A leucine standing out from a helix, with a phenylalanine one turn away, marked this site on bacterial 6,7-dimethyl-8-ribityllumazine synthase, an enzyme of riboflavin biosynthesis. The binder was a 68-residue miniprotein with three helices. All structures were computer models, and every effect on binding was predicted from them rather than measured.

Target sequence: MRVPPQSVPHSEAVAGCKIHALQTASAPGNARVAIAVSKYNEAITGRLVNGAVETLNAAGVSSERIEISEVPGAFELPLAAHALASSGQFAAVLCLGAVIRGETTHDQHINTAVANGLERVGRQHGLPVLFGLLTCETRSQAEARAGGDVGNKGDECAKAAIAMMNLLEDLPKN

Starting binder: GGLDMDEIIDKYYELYDSGEEDDEEKMKELYKEYLKLLYGDDYDDDLFDEERFEKFKEVMKRFYERNQ

Predicted starting complex, target first:
């Protein structure tokens, strides 16, 4: 979400509901956050990490509460996410990667496979697991989304992580 | 298959503890279960890639050793 949509006023009926509003400015206190990052296309994925860490820091997650785990490629992100989630040490796991069409075999399926794997990890552990894999036609498109003129997918994933950590803290337990 | 991630990791631990983590056939079978888990209905035997298989083994070994 690079340009926020225009807000729509709540109807009277909606305003009467209990609303857990989106909160991205501050993370829950003492949250530890894991980042799993693919080394494939690391010039791009490094920028995703920078964006994610800057956003987490701005929300109060200091660098010593952020753990970065490097994996060889996007295909290893679900395994790393599972290991990190299973440790019980983190409030969220961000998974960052970049694949440019034609650079690897089966690139048209890798996005779906990783997304499905990460969804399963998040559901199994009741934990936000954020999907930050860029799959782009060109390097220029990936660079635009990694701190270029379109935005930073790492920043977007960090904001989503903060929102979900806050939401899960507010929701009824059990 | 139909193995979830915990079952895949448990099978790796069994292979490692029995000294079979270098057994190519058993490790390839395990890697295929990982691919089936990730791809679901999109799974195809052509998805097997030797370089990715080697990376899978490296990552599994690192996590085993970290958790011991």
């Amino acid at each position: 979400m690079r340009v926020p949509p225009q807000s729509v006023p709540h109807s009277e009926a909606v305003a009467g509901c209990k609303i857990h509003a989106l909160q991205t400015a501050s993370a829950p206190g003492n949250a530890r956050v894991a980042i799993a990052v693919s080394k494939y296309n690391e010039a791009i994925t490094g920028r995703l990490v920078n964006g994610a860490v800057e956003t987490l820091n701005a929300a109060g997650v200091s660098s010593e509460r952020i753990e970065i785990s490097e994996v060889p490629g996007a295909f290893e992100l679900p395994l790393a996410a599972h290991a990190l989630a299973s440790s019980g040490q983190f409030a969220a796991v961000l998974c960052l990667g970049a694949v440019i069409r034609g650079e690897t075999t089966h690139d048209q399926h890798i996005n779906t496979a990783v997304a499905n794997g990460l969804e399963r990890v998040g559901r199994q552990h009741g934990l936000p697991v954020l999907f930050g894999l860029l799959t782009c036609e060109t390097r220029s498109q990936a660079e635009a989304r990694a701190g270029g003129d379109v935005g930073n997918k790492g920043d977007e994933c960090a904001k989503a992580a903060i929102a979900m950590m806050n939401l899960l803290e507010d929701l009824p337990k059990n | 298959g139909g193995l979830d991630m915990d079952e895949i990791i448990d099978k790796y631990y069994e292979l490692y503890d029995s000294g079979e983590e270098d057994d190519e056939e058993k490790m390839k079978e395990l890697y295929k279960e990982y691919l089936k888990l990730l791809y679901g209905d999109d799974y195809d035997d052509d998805l097997f890639d030797e370089e990715r298989f080697e990376k899978f083994k490296e990552v599994m070994k690192r996590f085993y050793e970290r958790n011991q």

At the start, binder residues M5, I9, Y34, F56, V59, M60 and F63 surrounded that leucine, the target's L79. Each design was made from the best sequence so far, called the parent sequence.

## Design 1: Positions 5, 47 and 52

M5F, L47D and R52Y came together. M5 in helix 1 had rested against target P78, L79 and H82, loop residue L47 against target H106, and R52 had grazed target E76, T105 and H106. With these replacements, the binder was expected to bind less tightly. No reliable bound arrangement emerged, so the cause remained open.

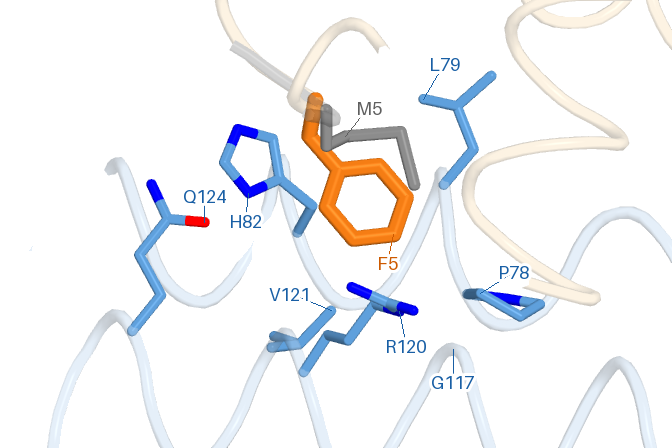
M5F, with the old side chain in gray, the new in orange, and target residues including P78, L79 and H82 in blue. Dashes in these pictures mark polar contacts in a single prediction; the text follows the consensus of the predictions, so the two can differ.

## Design 2: Glutamate at 56

F56E replaced a helix 3 ring that had leaned on target L79. The short version: likely worse binding. The binder could not be placed with confidence. A charged carboxylate was probably a poor neighbor for leucine, since burying it would strip away water without supplying a polar partner.

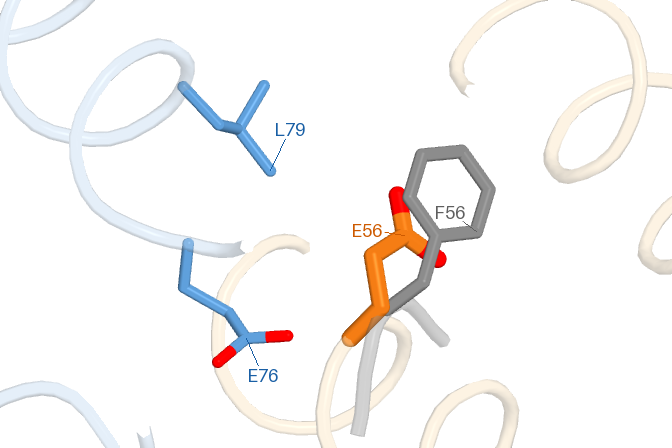
F56E beside target E76 and L79.

## Design 3: Isoleucine at 55

K55I changed a helix 3 lysine that had touched target P72. The prediction placed it below the parent sequence. Isoleucine reached target E76 as well as P72, but binder Y34 lost its hydrogen bond to the backbone of target L79. The branched, nonpolar side chain may have suited the acidic E76 poorly and nudged the binder out of position.

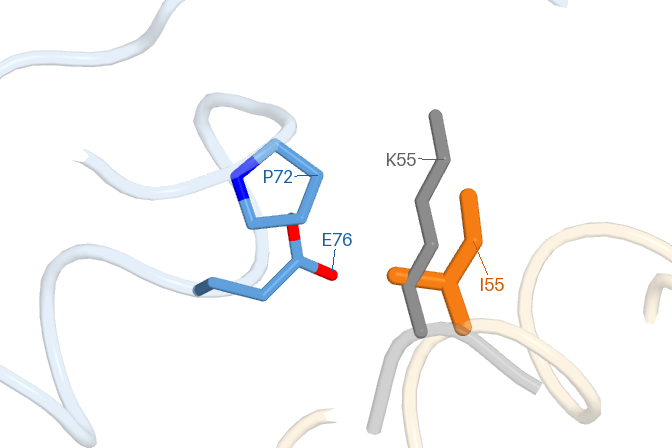
K55I with target P72 and E76.

## Design 4: Positions 34, 39 and 42

This design combined Y34W, Y39S and D42Q. In helix 2, Y34 had contacted target L79 and hydrogen-bonded to the F75 and L79 backbone, while Y39 had lain against target F75, H109 and A113. Loop residue D42 had brushed target H109. Together, the replacements yielded a much looser predicted binder, with no dependable pose. Tryptophan lacks tyrosine's hydroxyl and serine lacks its ring; either loss could have mattered, but neither was isolated.

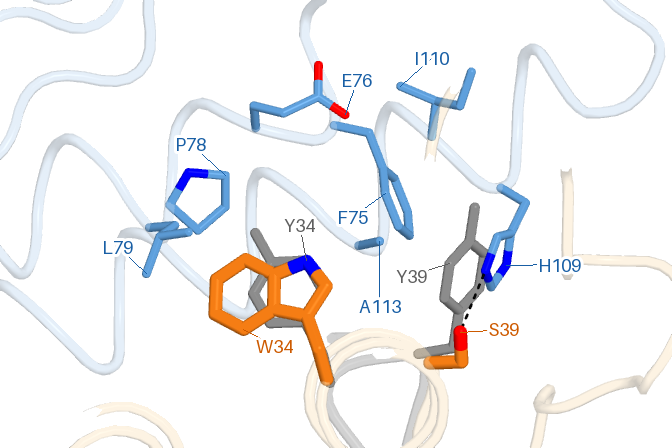
Y34W and Y39S among target F75, L79, H109 and A113.

## Design 5: Tyrosine at 63

F63Y added a hydroxyl to a helix 3 ring seated on target L79, A80 and A83. With it, the binder was expected to hold less tightly. Only the A83 contact survived, suggesting that this nonpolar patch could not take a polar tip without displacing the ring.

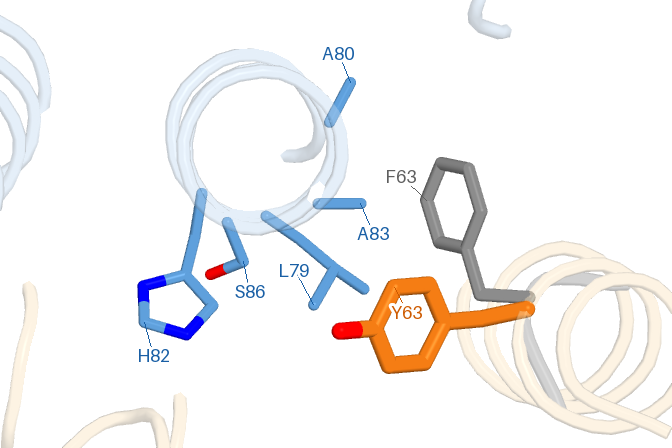
F63Y near target L79, A80 and A83.

## Design 6: Asparagine at 55

K55N put a short, neutral amide in place of the lysine beside target P72. In brief, the forecast was better binding. Asparagine met both P72 and E76 of the target, perhaps because its size and polarity matched that edge of the site. K55N entered the parent sequence.

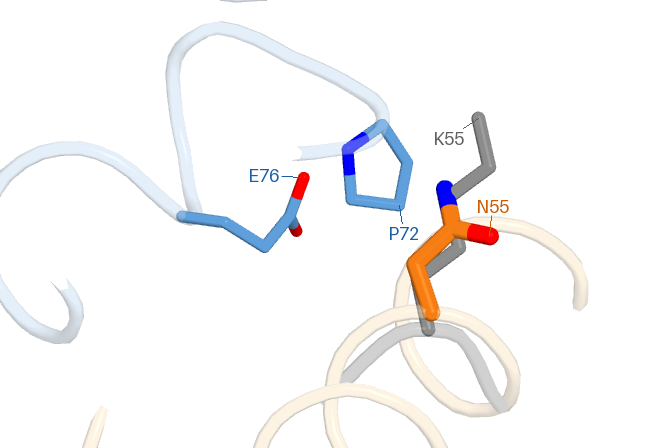
K55N with target P72 and E76.

## Design 7: Glutamine at 47

L47Q altered a loop leucine that now only skimmed target H106. Its computed binding was about level with the parent sequence, which was retained. Glutamine made glancing contact with target H109, and binder L35 and L38 gained contact with target F75, to no evident benefit. Position 47 appeared to contribute little here.

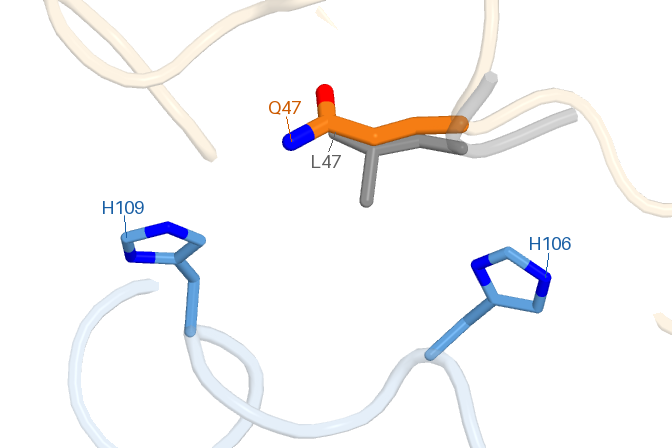
L47Q near target H106 and H109.

## Design 8: Positions 35, 52 and 60

L35Q, R52H and M60L were made together. L35 in helix 2 had lacked a steady target contact. In helix 3, R52 now touched target F75 and hydrogen-bonded to T104 and the T105 backbone, while M60 touched target L79. The replacements yielded a tighter predicted binder, and all were carried forward.

Q35 reached target F75, H52 lay against target F75 and I110 without arginine's hydrogen bonds, and L60 stayed on target L79. Binder Y31, Y34 and L38 also closed onto F75. Fuller burial of that ring was a plausible cause, though no single replacement could be credited.

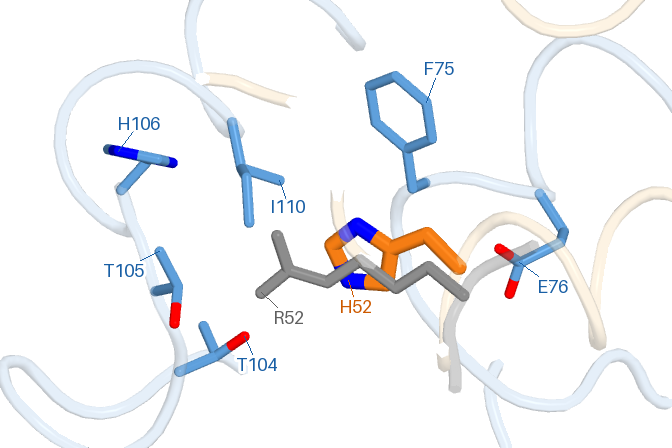
R52H among target F75, T104, T105 and I110.

## Design 9: Threonine at 55

N55T replaced the asparagine, which in the new parent sequence touched target P72 and E76 and also hydrogen-bonded to E76. With threonine, the binder was expected to bind far less tightly. All those contacts persisted, so they did not explain the drop. Threonine's branching close to the backbone may have fitted this helical position badly.

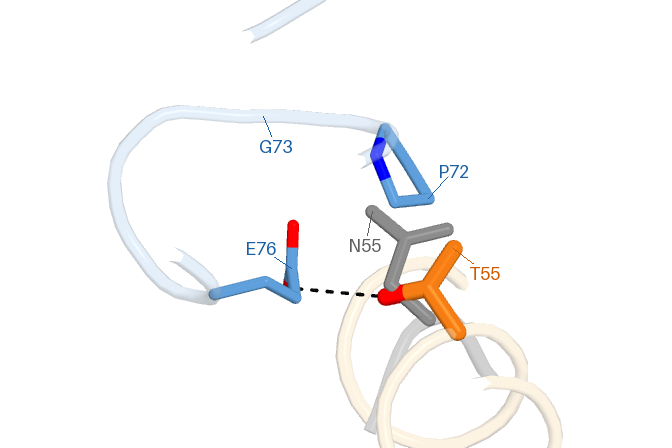
N55T beside target P72, G73 and E76.

## Design 10: Positions 6, 37 and 56

This design carried D6P, L37Y and F56Y. D6 had hydrogen-bonded to target H82 and Q124, L37 had met target R120 with a contact and a backbone hydrogen bond, and F56 had touched target L79. The verdict: likely much worse binding.

Y37 preserved the R120 interactions, but P6 touched its neighbors without hydrogen bonds and Y56 only grazed target E76 and L79. Binder Q35 left target F75, F63 left L79, and N55 lost its bond to E76. Proline may have distorted helix 1, or the hydroxyl at 56 may have shifted helix 3.

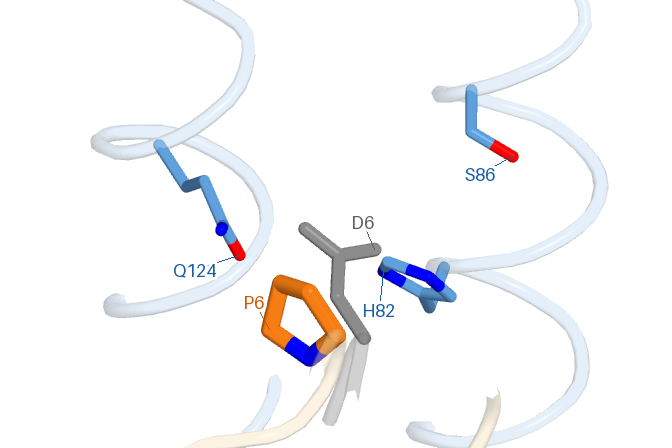
D6P with target H82, S86 and Q124.

## Design 11: Positions 34, 56 and 59

Y34V, F56Y and V59L all changed residues touching target L79. Y34 had also contacted target F75 and bonded to the backbone of both, while V59 had reached target P72 and E76. Modelled binding fell far below that of the parent sequence, and no trustworthy pose was found. Valine could not supply tyrosine's hydrogen bonds, and the larger helix 3 residues may have added crowding, but their effects could not be separated.

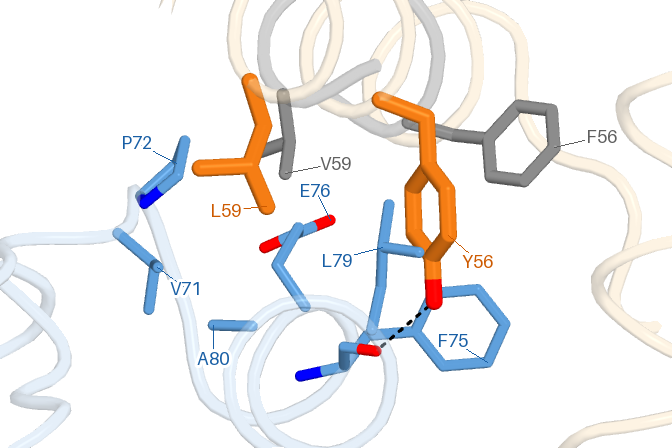
V59L and F56Y near target P72, E76 and L79.

## Design 12: Positions 38, 55 and 66

L38V, N55G and R66K came together. L38 had sat against target F75, P78 and A113, N55 had engaged target P72 and E76, and R66 had formed a salt bridge with target E67. The set yielded a far looser binder in the prediction.

V38 kept its partners, but G55 scarcely reached the target and K66 held no steady contact. Binder V59 gained target V71, while L37 lost its packing against target R120 and F63 against L79. Glycine's flexibility and the missing salt bridge were both possible causes.

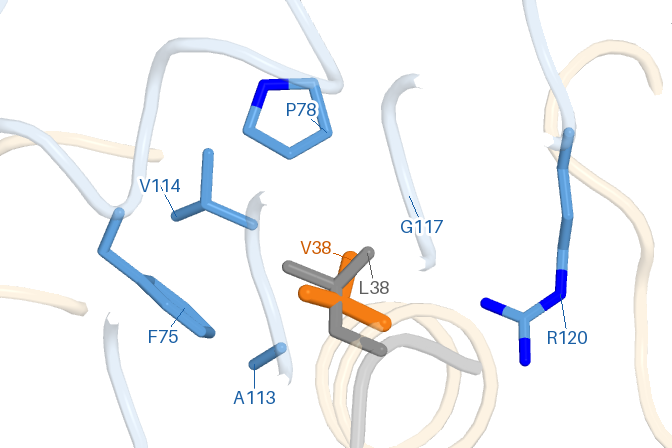
L38V among target F75, P78 and A113.

## Design 13: Phenylalanine at 31

Y31F removed the hydroxyl from a helix 2 ring that had touched target F75. With this replacement, the binder was expected to bind more tightly. F31 stayed on F75, and the backbone of binder L38 gained a hydrogen bond to target N116. A wholly nonpolar ring may have let helix 2 settle more snugly. Y31F joined the parent sequence.

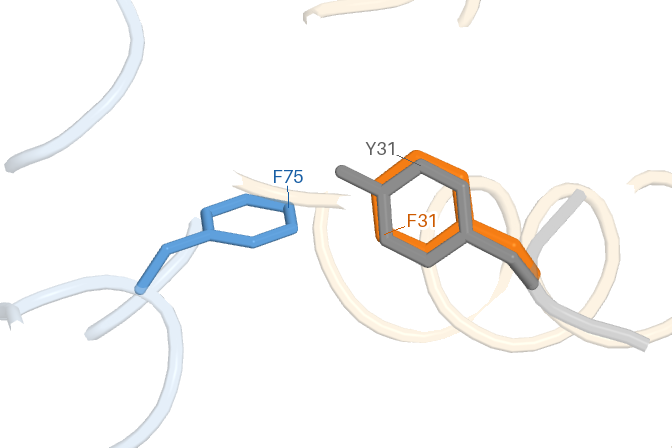
Y31F beside target F75.

## Design 14: Arginine at 56

F56R put a positive charge in place of the ring against target L79. In short: likely far worse binding. The complex could not be modelled confidently. Since glutamate had also fared poorly here, the trouble probably lay in trading a hydrophobic ring for a charge of either sign.

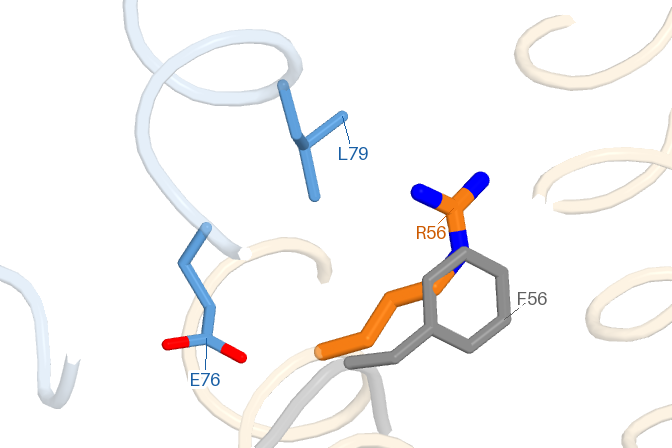
F56R near target E76 and L79.

## Design 15: Tryptophan at 39

Y39W enlarged the helix 2 ring lying against target F75, H109 and A113. The calculation ranked it below the parent sequence. Tryptophan kept those partners and added target I110, but binder L38 lost its backbone hydrogen bond to target N116. The extra bulk may have pushed this end of the helix outward.

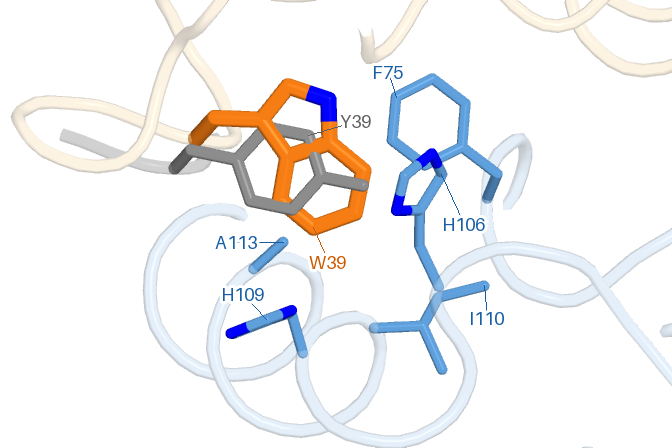
Y39W among target F75, H109, I110 and A113.

## Design 16: Glutamine at 55

N55Q lengthened by one methylene the side chain that had touched target P72 and hydrogen-bonded to E76. It yielded a binder predicted to be much looser. Glutamine still touched both residues but lost the hydrogen bond. Because threonine had kept that bond and also fared badly, exact shape probably mattered too.

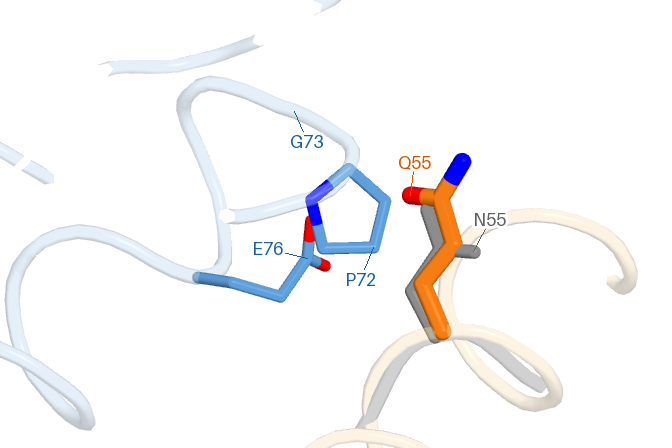
N55Q with target P72, G73 and E76.

## The resulting binder

The best sequence was design 13, carrying Y31F, L35Q, R52H, K55N and M60L. Its predicted binding was far better than that of the starting binder, and its interface was modelled with confidence.

Final binder: GGLDMDEIIDKYYELYDSGEEDDEEKMKELFKEYQKLLYGDDYDDDLFDEEHFENFKEVLKRFYERNQ

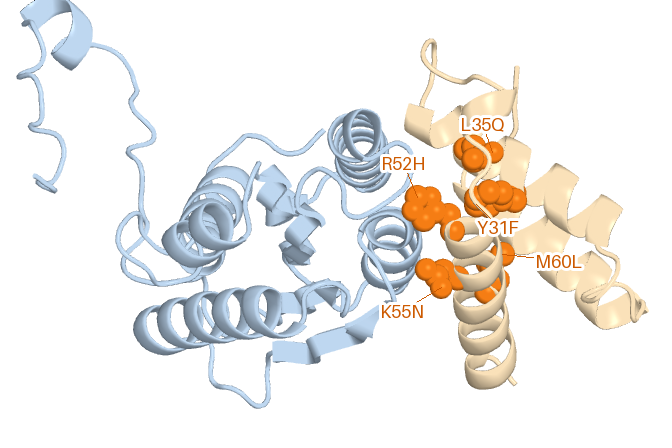
The final complex, with the target in pale blue, the binder in pale orange, and side chains that differ from the start as orange spheres.

The predictions favored close cover of two hydrophobic target residues. Binder M5, I9, Y34, F56, V59, L60 and F63 enclosed L79, while F31, Y34, Q35, L38, Y39 and H52 gathered around F75. Polar anchors accompanied them: Y34 to the target backbone, D6 to target H82 and Q124, and N55 to target E76. Y34 and D6 were replaced only in combinations, so their individual importance remained an inference.

Single replacements favored phenylalanine over tyrosine at binder positions 31 and 63, tyrosine over tryptophan at 39, and asparagine over lysine, isoleucine, threonine or glutamine at 55. Loop position 47 tolerated glutamine. The predictions argued against charge at 56, where phenylalanine served best, and against extra bulk or contact gained at the expense of existing hydrogen bonds to or from a backbone in the helix 2 interface.